A minibinder against an Oscillibacter serine/threonine-protein kinase

The starting design was a 65-residue minibinder modelled against a serine/threonine-protein kinase from an uncultured Oscillibacter species, possibly just one domain of it.

Target: MLRYSCPNLPEVLETAEQEGKVLVLEEFIQGDTLDFLLKAAPLSPKATREIIIQLCQALRVLHSFGAVHRDIKPENVILREREAVLIDFDAARLHKPAHENGTVVLGTTGFAAPEQYGLSQSGPQADIYSLGVLINVMLTGEHSSRKLADGRLGRVVQRCTQVNPEKRYRSVIHLMEAIRL

Starting design: MEWDDEDRERAERVKRFLKPRGFVRPRFLRRLRDEDGNRDVLLWELDNGELVLVKVYDRDDADRQ

Structure prediction before any mutation:
């Protein structure tokens, strides 16, 4: 039974195989979604950095186990007190070779990386793309193709959302370092 | 909240899973997330008032990828 402890991810409490099914007992995270907060107004650069750093910490844990979230969007971020929690990684899968030609498109339109729609297998850089779109929506309320955020965070967004995943940040650690500056 | 026979069966399966782990009176609250149909996401309240999600995967359906 694999367990981890990260304040930015729901805790998996128990797993079992029973009657030909797999059961997973998981912490239920209560709080407002980032989506709900963004309906009122975009966020400040400071609040954006604080939230994105925490999401990078969550993804650092997921990626360290070989998992990729693949569906990062405001609806999947819960804010509780002073913590951002990344939820709903049902689209997540281990970073493995494609099982067949053609991969079913996973993730939400607008946030999903381009490679998620194609024949190539998506990796951790797909989550970096989605974080880039998320940063821009947090700052401007819009996708970066419609209105790019100003300043250094806008440049971070541009690098996150490069079509070629190899031109993006190499990891969420590198992204965190870029954001902290 | 709408329950059908499958929801009742799912709830009983979860009770059988929870009982050996010391949860004597877990209470099923509602079904969440049924978009693709390859698993159930069930909200429960445990004996201590704590809220948890129980995710149920059909092994054959969940392992196709």
């Amino acid at each position: 039974m694999l367990r981890y402890s990260c304040p930015n991810l729901p805790e998996v409490l128990e797993t079992a195989e029973q009657e030909g099914k797999v059961l997973v007992l998981e912490e239920f995270i209560q709080g407002d979604t980032l989506d709900f907060l963004l309906k009122a107004a975009p966020l400040s650069p400071k609040a954006t950095r604080e939230i994105i750093i925490q999401l990078c910490q969550a993804l650092r844990v997921l990626h360290s186990f070989g998992a990729v979230h693949r569906d990062i969007k405001p609806e999947n971020v819960i804010l509780r007190e002073r913590e951002a929690v990344l939820i709903d990684f049902d689209a997540a899968r281990l970073h493995k070779p494609a099982h067949e030609n053609g991969t079913v498109v996973l993730g939400t339109t607008g946030f999903a990386a381009p490679e998620q729609y194609g024949l190539s297998q998506s990796g951790p850089q797909a989550d970096i793309y989605s974080l880039g779109v998320l940063i821009n929506v947090m700052l401007t309320g819009e996708h970066s193709s419609r209105k790019l955020a100003d300043g250094r965070l806008g440049r971070v967004v541009q690098r996150c959302t490069q079509v070629n995943p190899e031109k993006r940040y190499r990891s969420v650690i590198h992204l965190m370092e870029a954001i902290r500056l | 909240m709408e329950w059908d026979d499958e929801d009742r069966e799912r709830a009983e399966r979860v009770k059988r899973f929870l009982k050996p782990r010391g949860f004597v009176r877990p209470r099923f609250l509602r079904r969440l997330r049924d978009e693709d149909g390859n698993r159930d996401v069930l909200l429960w309240e445990l004996d201590n008032g704590e809220l948890v999600l129980v995710k149920v995967y059909d092994r054959d359906d969940a392992d196709r990828q």

All structures and outcomes here were computed rather than measured, and remain unverified predictions.

The binder's third strand lay alongside a target strand, with Leu53, Lys55 and Tyr57 making backbone hydrogen bonds to target Glu26, Val24 and Val22, respectively. From the first helix, binder Phe17 rested on target Ala16, Leu23 and Leu25. Around them, binder arginines formed salt bridges with target Glu14, Glu17, Glu19, Asp88 and Asp90. Each variant was made from, and compared with, the best design so far, called the reference.

1. If R59K were made, binding would probably be untouched. In the binder's second helix, lysine kept arginine's salt bridge to target Glu17 and backbone hydrogen bond to Gly20, as suits an exchange of two long, positive side chains. The starting design remained the reference.

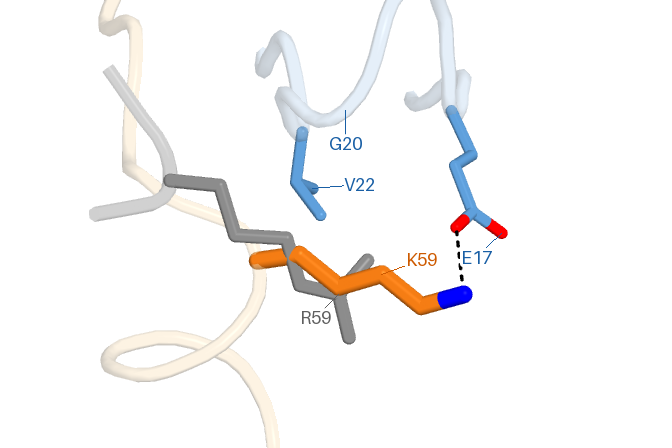
R59K near target Glu17, Gly20 and Val22, with the old side chain gray, the new one orange and target residues blue. Here and below, any dashes link polar atoms that lie close in one sampled model; the text goes by what most predictions agree on, which may be fewer bonds.

2. The R59D variant showed essentially unchanged predicted binding. Aspartate lost both the salt bridge and the backbone bond, placed a like charge beside target Glu17, and packed on Gly20 and Val22. That even a charge reversal was tolerated suggested the bridge contributed little. It was not kept.

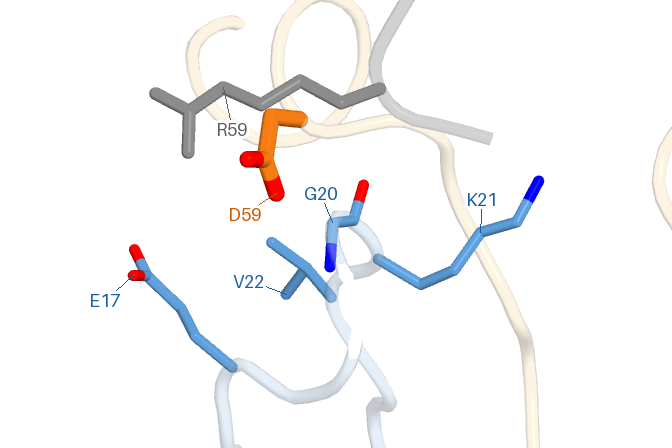
R59D with target Glu17, Gly20, Lys21 and Val22.

3. In the V52I and R59L mutant, modelled binding was preserved. On the third strand, the larger Ile52 touched target Leu25 just as valine had. Binder Leu59 traded the salt bridge for packing along target Gly20, Lys21 and Val22, retaining the backbone bond. Neither substitution was adopted.

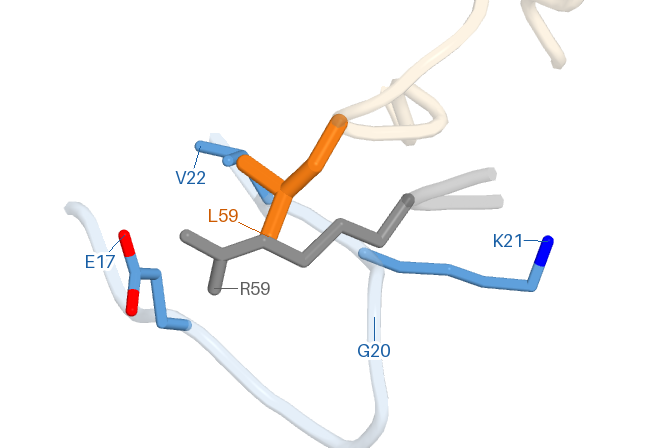
R59L with target Glu17, Gly20, Lys21 and Val22.

4. With R39L in place, the binder was predicted to outperform the reference. This loop arginine had paired with target Asp90, whereas leucine found no steady contact. Elsewhere, binder Arg30 settled on target Leu94, and binder Lys55 gained a bridge to target Asp88. Removing a long, charged side chain may have let its neighbours fit better. This became the reference.

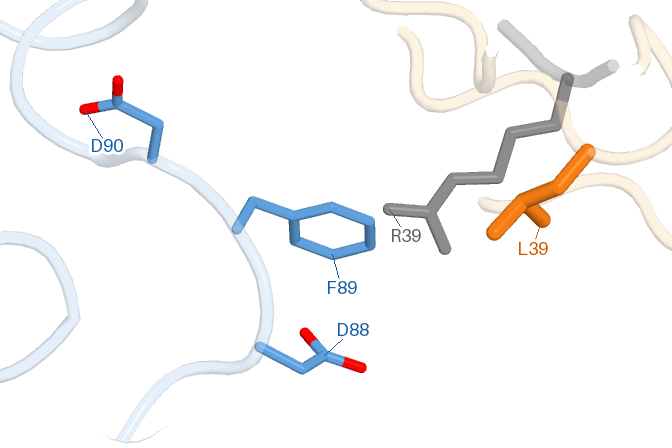
R39L with target Asp88, Phe89 and Asp90.

5. K15R with L51R was computed to be neutral for binding. Position 15, in the first helix, had no steady target contact either way. On the third strand, Arg51 packed on target Phe28 as leucine had, presumably using its hydrocarbon stem. The two contacts gained in the previous variant disappeared, while binder Arg33 and Lys55 bridged to target Asp88 and Asp90, respectively. The reference stood.

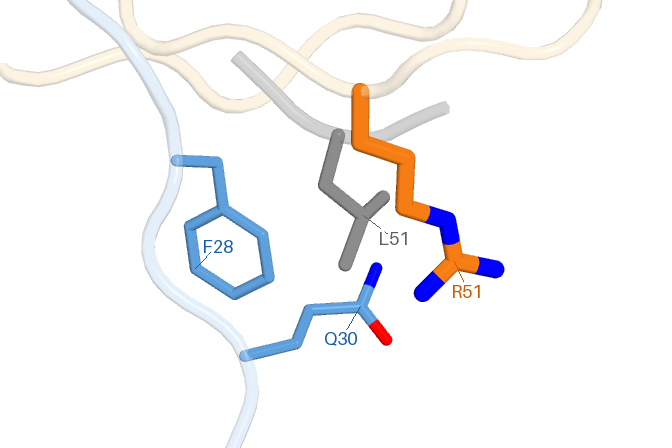
L51R with target Phe28 and Gln30.

6. If F17V and L18K were made, binding would probably be compromised. These first-helix residues had covered a nonpolar patch, Phe17 on target Ala16, Leu23 and Leu25, and Leu18 on target Leu25. The variant had no reliable placement on the target. Shrinking one side chain and charging the other plausibly spoiled that cover, though their effects could not be separated. Both were dropped.

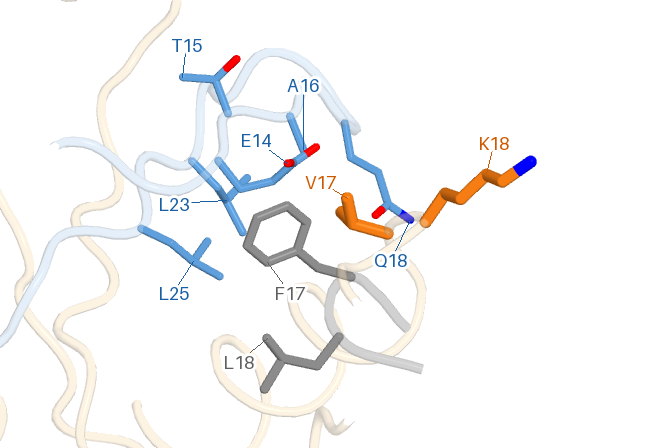
F17V and L18K with target Ala16, Leu23 and Leu25.

7. The L51R and R59K variant showed better predicted binding. Binder Arg51 stayed on target Phe28, while Lys59 kept the bridge to target Glu17 and added packing there and a backbone bond to Gly20. Binder Arg33 also hydrogen-bonded to the backbone of target Asp88. Each substitution had appeared in a neutral variant, and these modest changes did not clearly explain the gain. Both were carried forward.

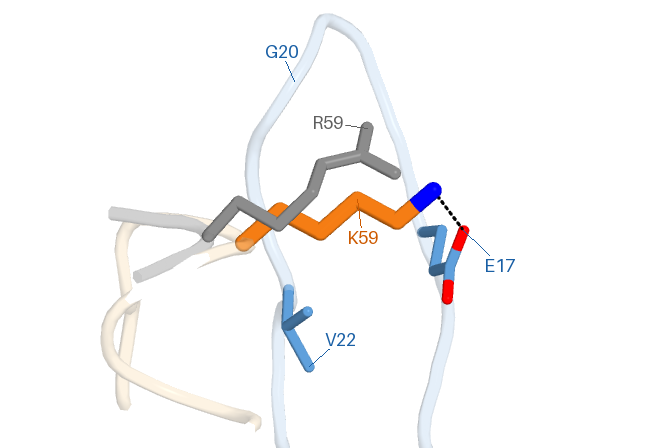
R59K with target Glu17, Gly20 and Val22.

8. In the W3L and Y57E mutant, modelled binding was greatly diminished. Trp3, near the binder's N-terminus, had no steady target contact, but Tyr57 on the paired strand had packed on target Val22 and Val24. No convincing complex emerged. A carboxylate probably suited those valines poorly, although losing the tryptophan could have affected the binder's own fold. The pair was discarded.

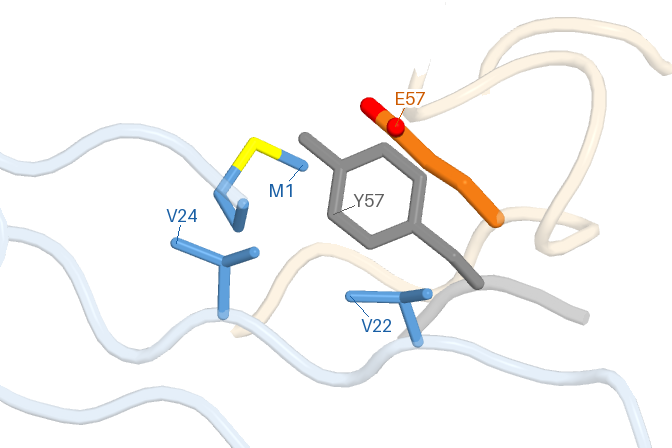
Y57E with target Met1, Val22 and Val24.

9. With R13K and L53F in place, the binder was predicted to fall far below the reference. Arg13, in the first helix, had made a hydrogen bond involving backbone with target Gln18. Binder Leu53 had sat against target Phe28 and Phe89. The variant's position was too uncertain to read contacts from, but a rigid ring may have crowded that space. Neither was retained.

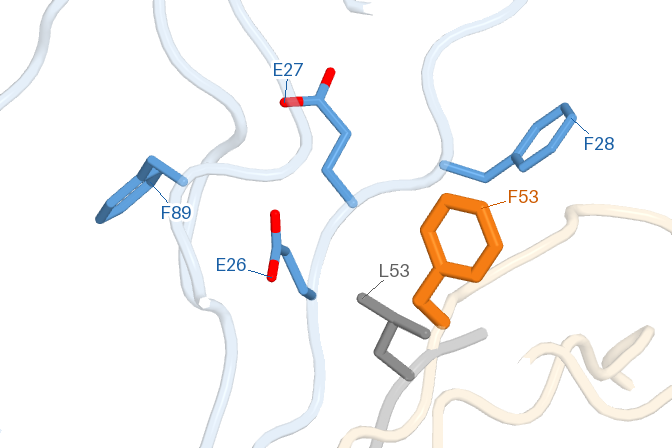
L53F with target Glu26, Phe28 and Phe89.

10. R21H with Y57D was computed to be strongly unfavorable for binding. The binder's loop residue Arg21 had packed and formed a salt bridge with target Glu14, a pairing the shorter, mostly neutral histidine would struggle to match. Again, an acid replaced Tyr57 beside the target's valines, and again no dependable complex was found. The repetition cast suspicion on negative charge at 57. The reference was unchanged.

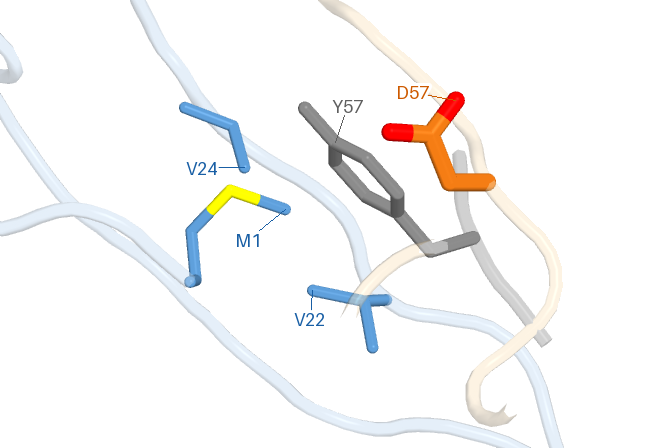
Y57D with target Met1, Val22 and Val24.

11. If R13N and L53R were made, binding would probably be severely compromised. Binder Asn13 lost the bond to target Gln18 and only grazed Glu19 and Leu23. Binder Arg53 kept the strand pairing and its contact with target Phe28, and bridged to Glu26 and Asp88, but left Phe89. Binder Arg30 and Leu32 also came off target Leu94. The new salt bridges apparently could not repay the lost packing, and the pair was set aside.

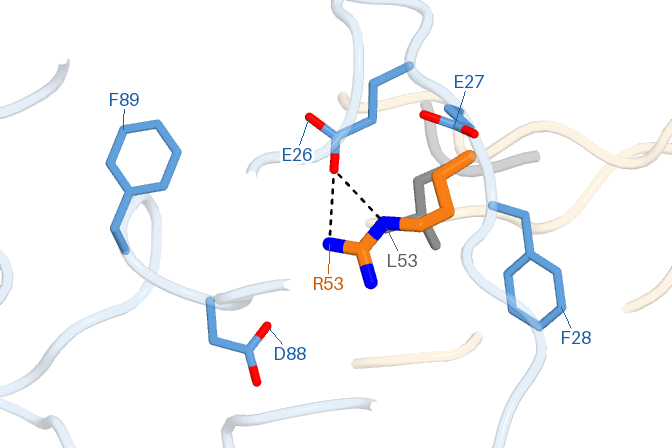
L53R with target Glu26, Phe28, Asp88 and Phe89.

12. The R13K and R51L variant showed poorer predicted binding. Binder Lys13 exchanged the bond to target Gln18 for a bridge to Glu19, and the restored Leu51 still touched target Phe28. Binder Arg33 lost its bond to target Asp88, and binder Val56 left target Leu23. Neither substitution was kept. The decline was milder than when R13K accompanied L53F, hinting that phenylalanine had added to that loss.

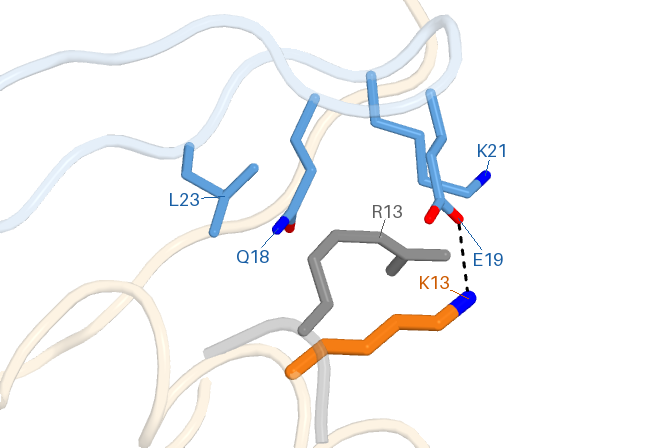
R13K with target Gln18, Glu19, Lys21 and Leu23.

13. In the R21H and R30M mutant, modelled binding was diminished. Binder His21 still touched target Glu14 but made no salt bridge, while Met30, on the first strand, packed on target Leu94 as arginine had. Binder Arg16 also lost its bridge to target Glu19. Weaker pairing with this acidic edge may have been responsible, though neither substitution was tested alone. Both arginines stayed.

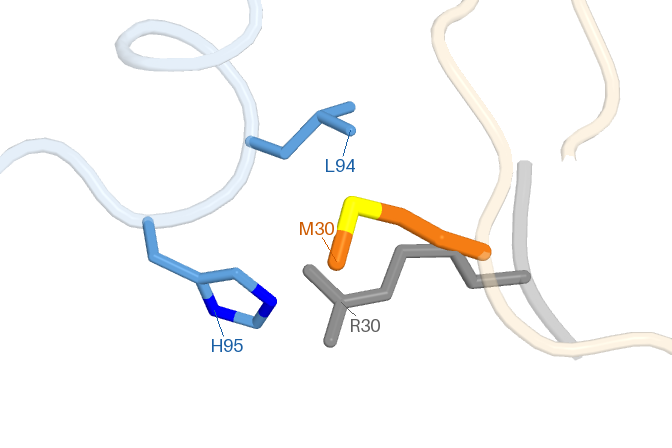
R30M with target Leu94 and His95.

14. With R13M and Y57H in place, the binder was predicted to surpass the reference. Binder Met13 gave up the bond to target Gln18 and lay on Lys21 and Leu23, surfaces suited to a flexible, nonpolar chain. Binder His57 kept the backbone bond to target Val22 but lost tyrosine's packing. That packing thus seemed dispensable, and the earlier acids had more likely suffered from their charge or lack of a ring. The pair entered the reference with the credit shared.

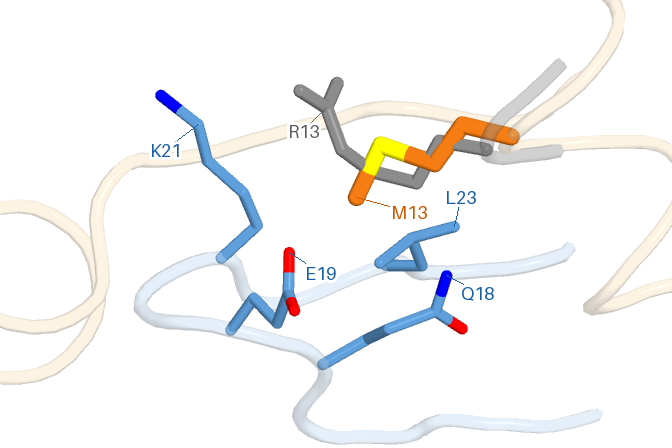
R13M with target Gln18, Glu19, Lys21 and Leu23.

15. R10E with L53I was computed to be neutral for binding. In the first helix, Glu10 removed a like-charge approach to target Lys21 but found no steady partner. Binder Ile53 kept the strand pairing and contact with target Phe28, touching Glu26 and Phe89 in place of Leu94. An aliphatic side chain of the same size seemed acceptable here, but neither substitution was taken up.

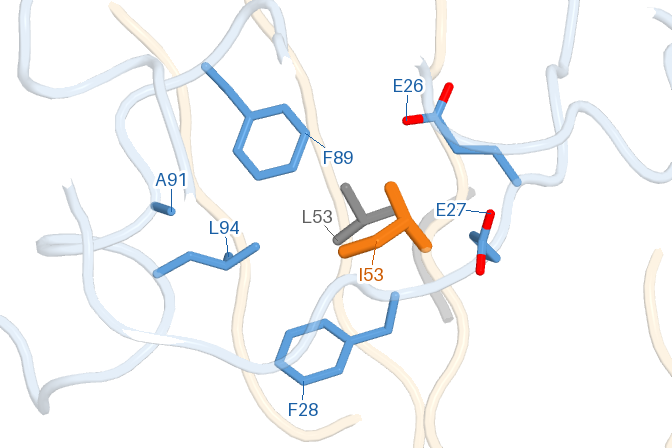
L53I with target Glu26, Phe28, Phe89 and Leu94.

16. If L32E and K59I were made, binding would probably be improved. On the first strand, Leu32 had packed on target Asp90, Arg93 and Leu94; glutamate kept only Arg93 but added a salt bridge to it. Binder Ile59 gave up its bonds to target Glu17 and Gly20 and packed on Gly20 and Lys21. Binder Arg30 and Leu39 also engaged target Arg93. Given the earlier tolerance at 59, the new charge pair was a plausible but unisolated cause. Both were kept.

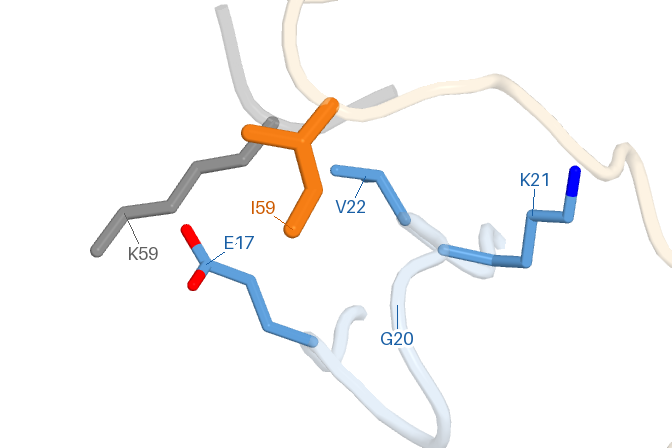
K59I with target Glu17, Gly20, Lys21 and Val22.

That last variant was the best overall, with a confidently modelled interface and predicted binding far better than at the start. It carried R13M, L32E, R39L, L51R, Y57H and R59I.

Final design: MEWDDEDRERAEMVKRFLKPRGFVRPRFLRRERDEDGNLDVLLWELDNGERVLVKVHDIDDADRQ

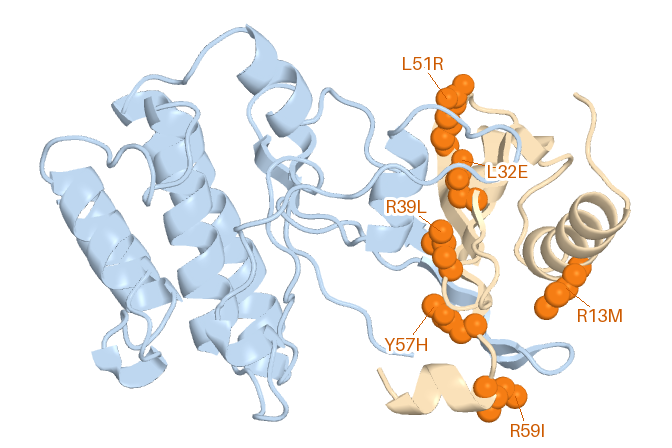
The final complex, with the target pale blue, the binder pale orange and side chains that differ from the start as orange spheres.

The predictions favored a binder that paired its third strand with target Val22, Val24 and Glu26 and covered the adjoining nonpolar surface. That meant binder Phe17 and Leu18 over the patch around target Leu25, methionine at 13 against target Lys21 and Leu23, and leucine or isoleucine at 53 beside target Phe28. Around this core, the favored design had Arg21 facing target Glu14, Glu32 facing target Arg93, Arg30 and Arg51 packing on target Leu94 and Phe28, and leucine rather than arginine at 39. Binder position 57 accepted tyrosine or histidine, and 59 tolerated charged and nonpolar residues alike.

The substitutions to avoid, all seen only in pairs, were acids at binder position 57, phenylalanine or arginine at 53, valine at 17 with lysine at 18, lysine or asparagine at 13, and histidine at 21. In these models, an extra salt bridge was no guarantee of better binding, especially when it came at the expense of packing around the paired strand.